This site on a BON domain-containing protein from a Planctomycetales bacterium poses a mixed chemical problem. A strand offers backbone hydrogen bonds beside charged side chains, while the neighbouring helix sets polar groups next to hydrophobic ones. A binder has to cover the greasy surface without stranding the polar atoms. Every structure and outcome described here is computed, not measured.

Target: MMTAEPTKPARHSPADIAASILRDSSYQPIRALKCSFRDGVLTIEGRLPNFHMNQLALTAVQDIEGVARIDNKVDVAR

Starting nanobody: QVQLVESGGGLVQAGGSLKVSCAASGRTSSILTMAWFRQAPGKEREFVSGINLGGGTKYADSVKGRFTISRDNTKNTVSLQMDSLKPEDTAVYYCAADDYLNLDLEREEYYDYWGQGTQVTVSS

Co-folded model of the target and the binder:
Amino acid sequence: MMTAEPTKPARHSPADIAASILRDSSYQPIRALKCSFRDGVLTIEGRLPNFHMNQLALTAVQDIEGVARIDNKVDVAR
Amino acid sequence: QVQLVESGGGLVQAGGSLKVSCAASGRTSSILTMAWFRQAPGKEREFVSGINLGGGTKYADSVKGRFTISRDNTKNTVSLQMDSLKPEDTAVYYCAADDYLNLDLEREEYYDYWGQGTQVTVSS
Repeated sequence: MMTAEPTKPARHSPADIAASILRDSSYQPIRALKCSFRDGVLTIEGRLPNFHMNQLALTAVQDIEGVARIDNKVDVAR
Repeated sequence: QVQLVESGGGLVQAGGSLKVSCAASGRTSSILTMAWFRQAPGKEREFVSGINLGGGTKYADSVKGRFTISRDNTKNTVSLQMDSLKPEDTAVYYCAADDYLNLDLEREEYYDYWGQGTQVTVSS
């Protein structure tokens, strides 16, 4: 489709923005989380040691433009 | 596979306070967003307040400053403290929940799970 998004070498996807935010966290397990994005849904995946860290990660990525909902696929293990 | 049961409704005088609660049971570990909606007789259901696991909260303009939503994640319970109640707050209050962390908390279509409602009646 000729009106499709042009190729942009410098533009960051919501997943890239989320990953950058998480890499700035003070908590190593949060820095290791993986992000993907499709159809308004940001998915975060990985392993965190407790519920509080999962909550911190979700809080950190809430305000990304283009994200309507977050799918939390994080495994919370003790 | 999630069931929501509201409680705490009742009759209260204008200016009074009431707390409604919603308990989730079943496969609740995945619930990230919970909200309250209400429906008065003859009116469409409307958003009251919502809370997500990331700490986001929202209130309808008509209840700001009077209602407080809170969530106890250890019990998968959301509560709505309603102060300075008015006759126009009379409605059936419905608990709603979703597996995603919803950022547009007021969007009724984002909630897959609904309770049966609890009646709140505010007498003048």

Numbering is sequential along each chain, not by an antibody scheme. The nanobody's CDR3 runs along the target from Ala68 to Asp71, and CDR2 meets the helix carrying the target's Gln55, Leu58 and Thr59. Each round modifies the incumbent, the best design so far.

Round 1 puts leucine in place of the binder's Tyr110, in CDR3, and the variant is predicted to perform far worse than the incumbent. The tyrosine lies against the target's Arg69, with which it also makes a backbone hydrogen bond. With leucine, no reliable complex emerges, perhaps because a branched side chain cannot offer arginine the flat face of a ring.

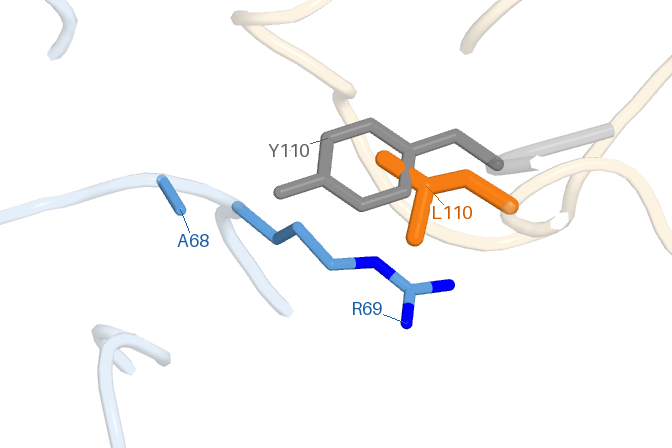
Leucine in place of Tyr110 near the target's Ala68 and Arg69, with the old side chain gray, the new one orange and target residues blue. Throughout, dashed lines are the polar contacts of just the one model drawn; the text goes by what most predictions agree on, which may be fewer bonds.

With aspartate in place of Tyr100, also in CDR3, round 2 ranks far lower for predicted binding. The ring spans the target's Val41, Arg69, Ile70 and Asp71, whereas the variant finds no dependable placement. A short carboxylate would cover little of this patch and might be repelled by Asp71.

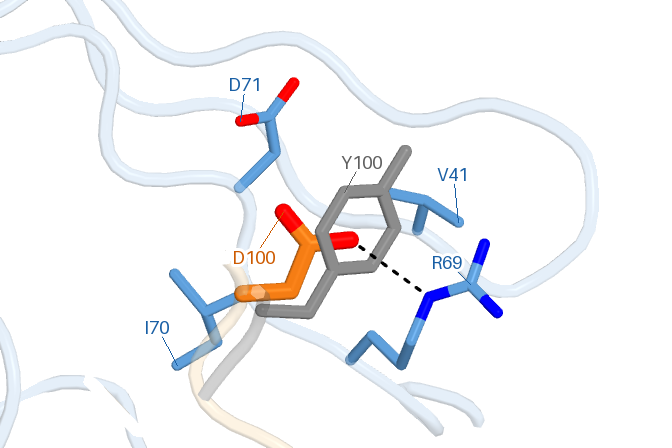
Aspartate in place of Tyr100, with the target's Val41, Arg69, Ile70 and Asp71.

If we introduce glycine in place of Tyr100 in round 3, we see far looser predicted binding. The binding mode again becomes uncertain. Glycine brings no charge, so losing the ring may be damaging enough, though added loop flexibility could contribute.

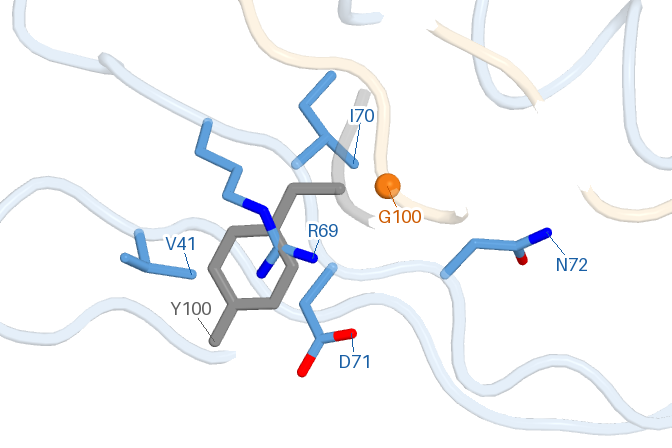
Glycine in place of Tyr100, with the target's Val41 and Arg69 through Asn72.

In round 4, aspartate in place of the binder's Gly55, in CDR2, produces roughly equivalent predicted binding. Glycine has no consistent partner, and aspartate only grazes the target's Gln55. The position seems peripheral enough to accept a charge, and the incumbent stays.

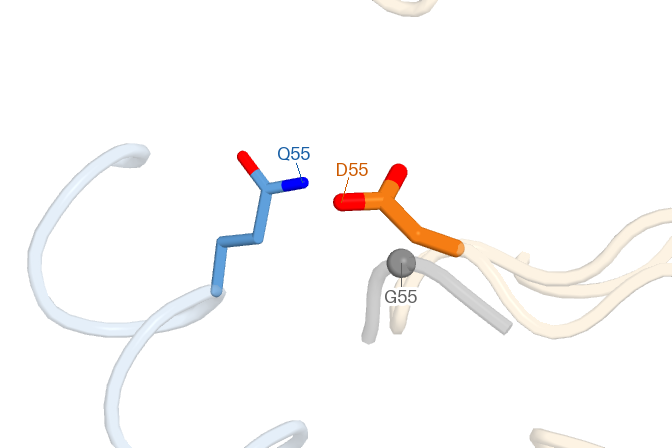
Aspartate in place of the binder's Gly55, beside the target's Gln55.

Isoleucine in place of Tyr100, in round 5, seems highly unfavorable to modelled binding. No convincing arrangement replaces the ring's contacts with the target's Val41 and Arg69 through Asp71. Hydrophobicity alone appears insufficient, which points to a need for a broad, flat side chain.

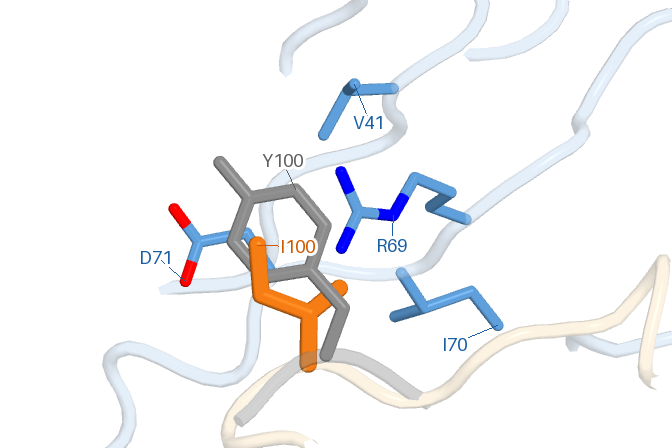
Isoleucine in place of Tyr100, with the target's Val41, Arg69, Ile70 and Asp71.

In round 6, the predicted effect of tryptophan in place of Asn102 is strongly negative. This CDR3 asparagine hydrogen bonds to the target's Arg69, and the variant cannot be placed with confidence. The indole lacks the amide's accepting oxygen and may also crowd the arginine.

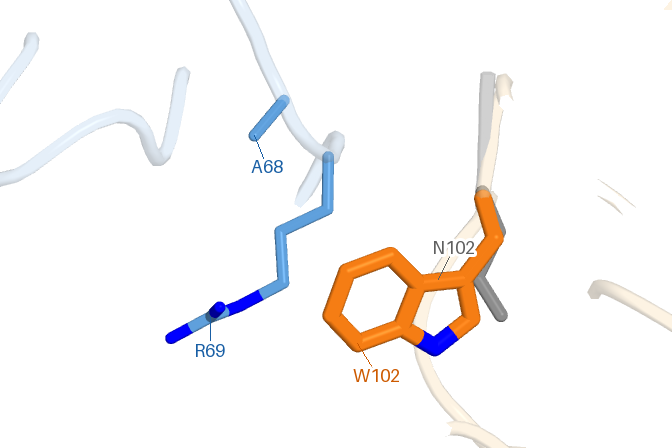
Tryptophan in place of Asn102, near the target's Ala68 and Arg69.

Round 7, with proline in place of Asp98 in CDR3, is expected to perform far worse than the incumbent. Aspartate forms a salt bridge with the target's Arg69, and proline yields no trustworthy complex. It removes the charge and constrains the backbone, and either could be responsible.

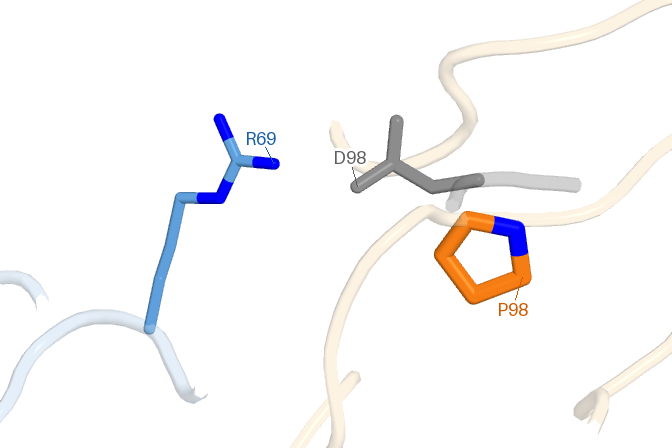
Proline in place of Asp98, with the target's Arg69.

Benchmarked against the incumbent, serine in place of Asp104 ranks lower for predicted binding in round 8. Both residues merely brush the target's Ala68 from CDR3, so the contacts do not explain the loss.

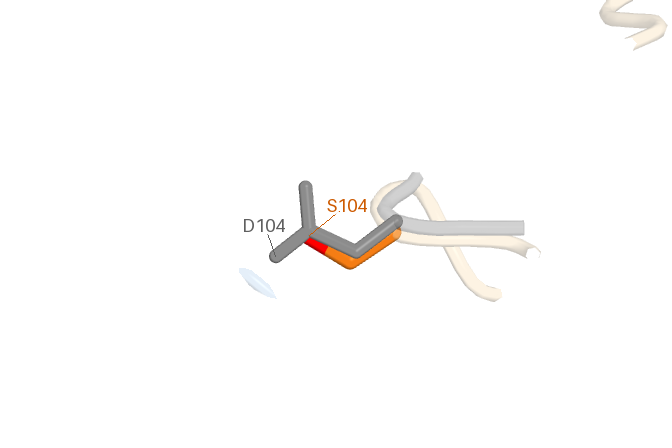
Serine in place of Asp104, with no target residue close enough to be drawn.

If we combine alanine in place of Gly55 with asparagine in place of Asp98 in round 9, predicted binding is far looser. The binder's Gly55 has no regular contact to lose, but Asp98 pairs with the target's Arg69, and the variant has no settled binding mode. Neutralizing that aspartate is the likelier cause, although the replacements are not tested separately.

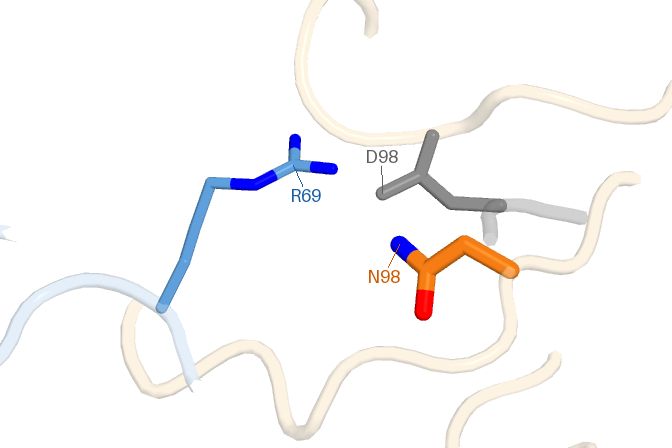
Asparagine in place of Asp98, with the target's Arg69.

Round 10 pairs arginine in place of Leu53 with asparagine in place of Asp98, producing far looser predicted binding. In CDR2, Leu53 rests on the target's Phe51 and Gln55 and has a backbone hydrogen bond with the latter. No reliable complex remains. Since the salt bridge to the target's Arg69 is removed too, this says little about the new arginine itself.

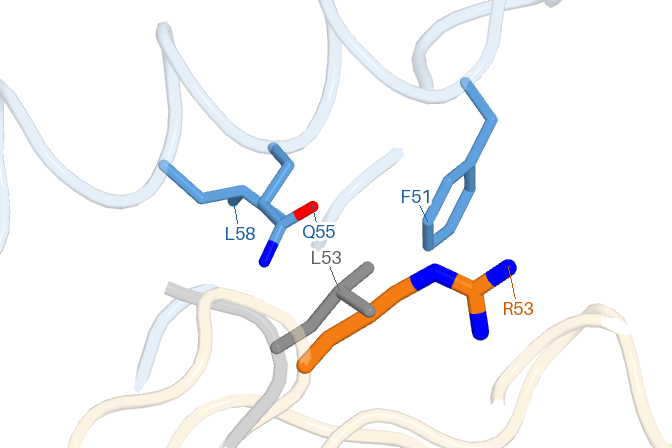
Arginine in place of Leu53, laid onto the earlier design's pose, with the target's Phe51, Gln55 and Leu58.

In round 11, methionine in place of Leu101 together with valine in place of Asp104 appears favorable to modelled binding. Methionine keeps the backbone hydrogen bond to the target's Ile70, while its packing moves from Leu58 and Ile70 to Gln62. Valine sits against the target's Ala68 and bonds to it backbone to backbone. Elsewhere, the binder's Leu103 gains contact with Ile70, and its Gly54 loses a backbone hydrogen bond to Gln62.

CDR3 may now lie more snugly along the target, and valine's liking for extended backbone would suit that. Neither replacement can take the credit alone, and both enter the new incumbent.

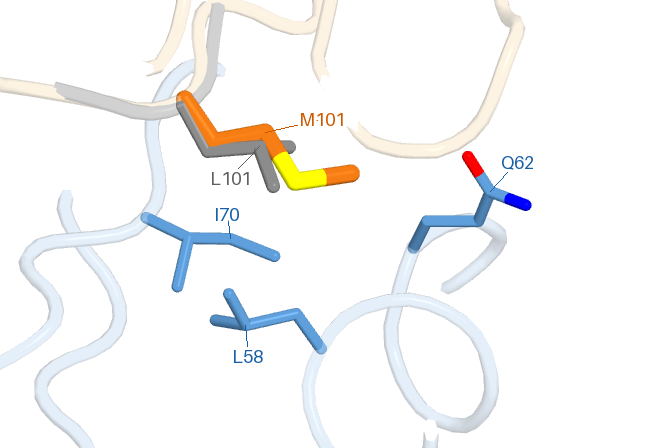
Methionine in place of Leu101, with the target's Leu58, Gln62 and Ile70.

The predicted effect of phenylalanine in place of Tyr100 is positive in round 12, and it is carried forward. The ring covers the same target residues, Val41 and Arg69 through Asp71. The hydroxyl seems dispensable, but the unchanged contacts do not account for the gain.

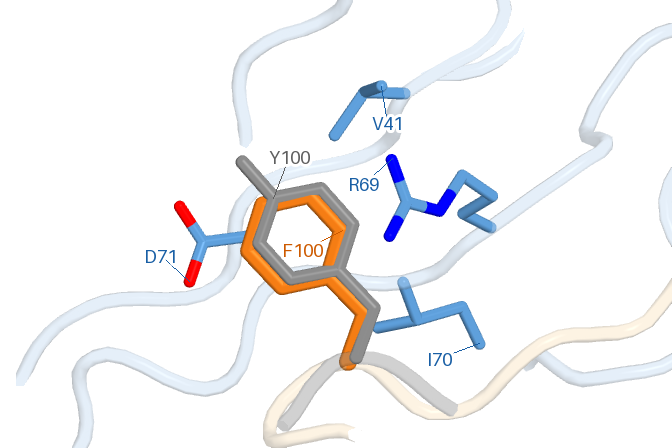
Phenylalanine in place of Tyr100, with the target's Val41, Arg69, Ile70 and Asp71.

In round 13, the variant with asparagine in place of Tyr110 is predicted to perform far worse than the incumbent. Asparagine still touches the target's Arg69, but the backbone hydrogen bond disappears. The ring may help hold the backbone where that bond can form.

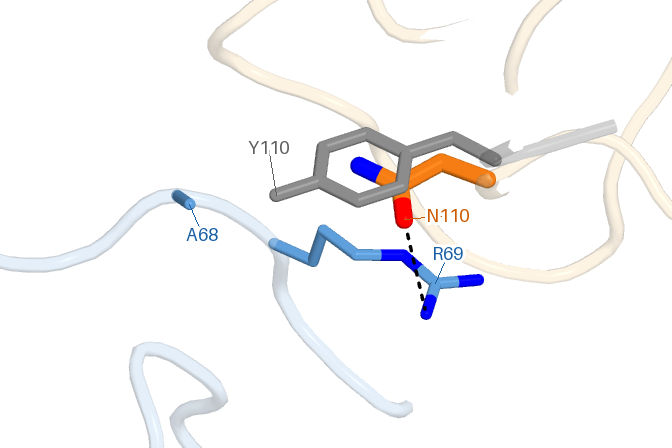
Asparagine in place of Tyr110, near the target's Ala68 and Arg69.

Tyrosine in place of Leu53, in round 14, ranks about equally with the incumbent for predicted binding. It preserves the packing and backbone hydrogen bond with the target's Gln55 and also reaches Leu58. The extra contact brings no evident benefit, so leucine stays.

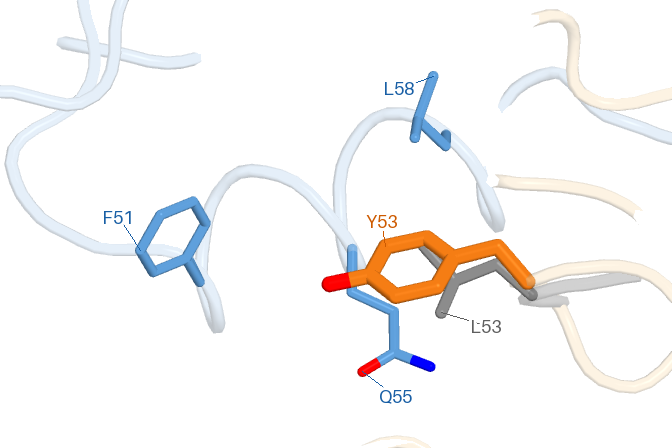
Tyrosine in place of Leu53, with the target's Phe51, Gln55 and Leu58.

If we introduce leucine in place of Gly54 in round 15, we see tighter predicted binding. In the incumbent, this CDR2 glycine only skims the target's Thr59 and Gln62. Leucine settles against both, along with Gln55 and Leu58, probably covering a part of the helix face that glycine leaves open. That seems to outweigh the packing lost between the binder's Leu53 and Gln55, and between its Met101 and Gln62. The variant becomes the incumbent.

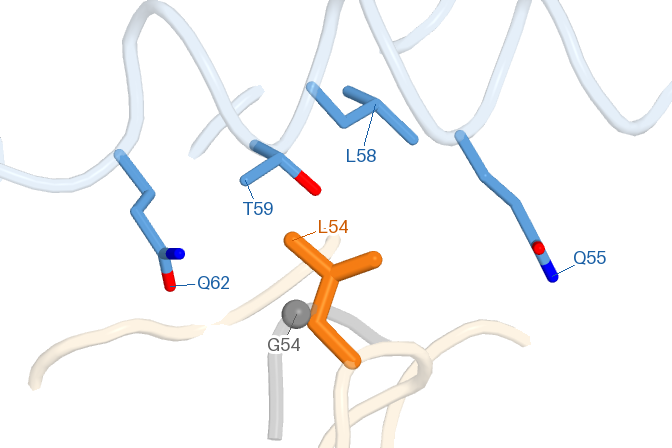
Leucine in place of Gly54, with the target's Gln55, Leu58, Thr59 and Gln62.

Glutamine in place of Asp98, in round 16, produces far looser predicted binding. The salt bridge to the target's Arg69 goes, and with it any dependable placement. Glutamine can hydrogen bond but is neutral, like the proline and asparagine tried here, so the negative charge probably matters.

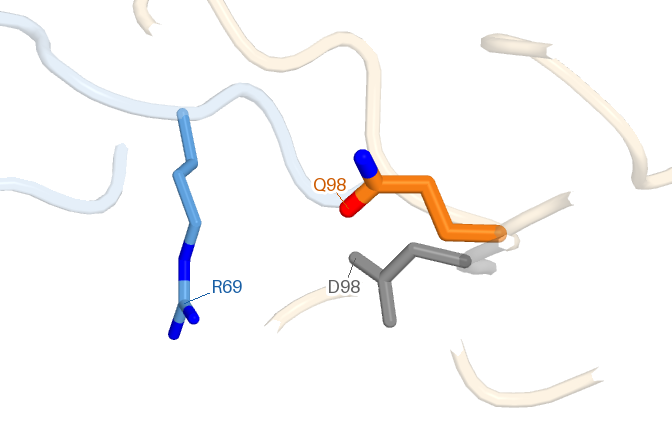
Glutamine in place of Asp98, with the target's Arg69.

In round 17, glutamate in place of Tyr110 seems highly unfavorable to modelled binding. It touches the target's Arg69 and even forms a salt bridge with it, but gives up the backbone hydrogen bond and the packing tyrosine now makes on Ala68. As with leucine and asparagine, the missing ring is the likely problem, and a new ion pair does not compensate.

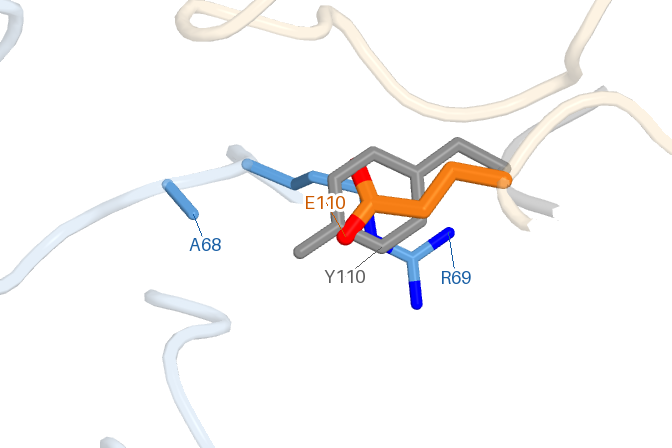
Glutamate in place of Tyr110, near the target's Ala68 and Arg69.

In round 18, the predicted effect of tyrosine in place of Phe100 is about neutral. Either ring lies on the target's Val41 and Arg69 through Asp71. Phenylalanine stays, but its earlier advantage looks uncertain or dependent on the surrounding sequence.

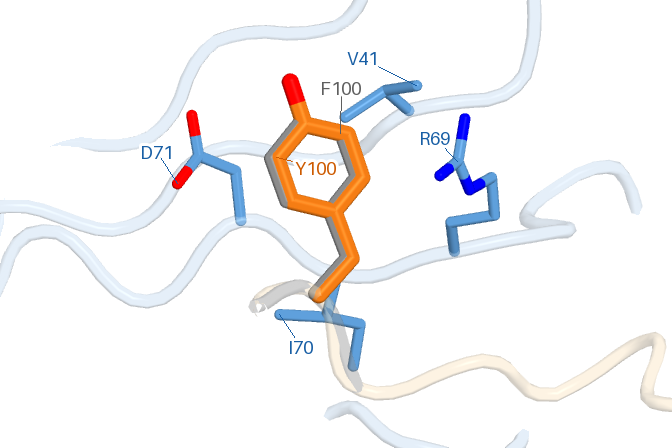
Tyrosine in place of Phe100, with the target's Val41, Arg69, Ile70 and Asp71.

The best design overall comes from round 15 and carries Leu54, Phe100, Met101 and Val104. It is predicted to bind far better than the starting nanobody, with a confidently modelled interface.

Final nanobody: QVQLVESGGGLVQAGGSLKVSCAASGRTSSILTMAWFRQAPGKEREFVSGINLLGGTKYADSVKGRFTISRDNTKNTVSLQMDSLKPEDTAVYYCAADDFMNLVLEREEYYDYWGQGTQVTVSS

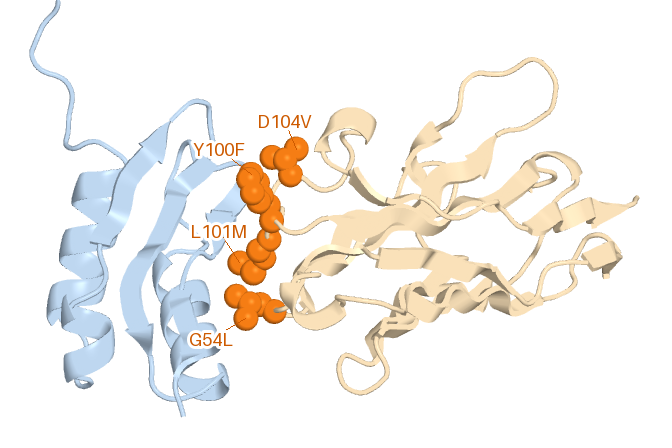
The whole final complex, with the target pale blue, the binder pale orange and side chains that differ from the start as orange spheres.

The predictions favor a binder organized around the target's Arg69, with aspartate at binder position 98 for the salt bridge, asparagine at 102 for a hydrogen bond and tyrosine at 110 for packing. Position 100 calls for an aromatic ring, phenylalanine or tyrosine, over the target's Val41 and Arg69 through Asp71. The binder's Met101, Leu103 and Val104 supply backbone hydrogen bonds to the target's Ile70 and Ala68, along with hydrophobic cover extending to Leu58, Gln62 and Val67. Leucine at binder position 54 suits the helix face, while 53 tolerates tyrosine and 55 tolerates aspartate.

The same predictions argue against removing the charge at 98, giving up the ring at 100 or 110, and placing tryptophan at 102 or serine at 104. An added contact is no reason to expect tighter binding if it costs the packing and backbone bonds already in place.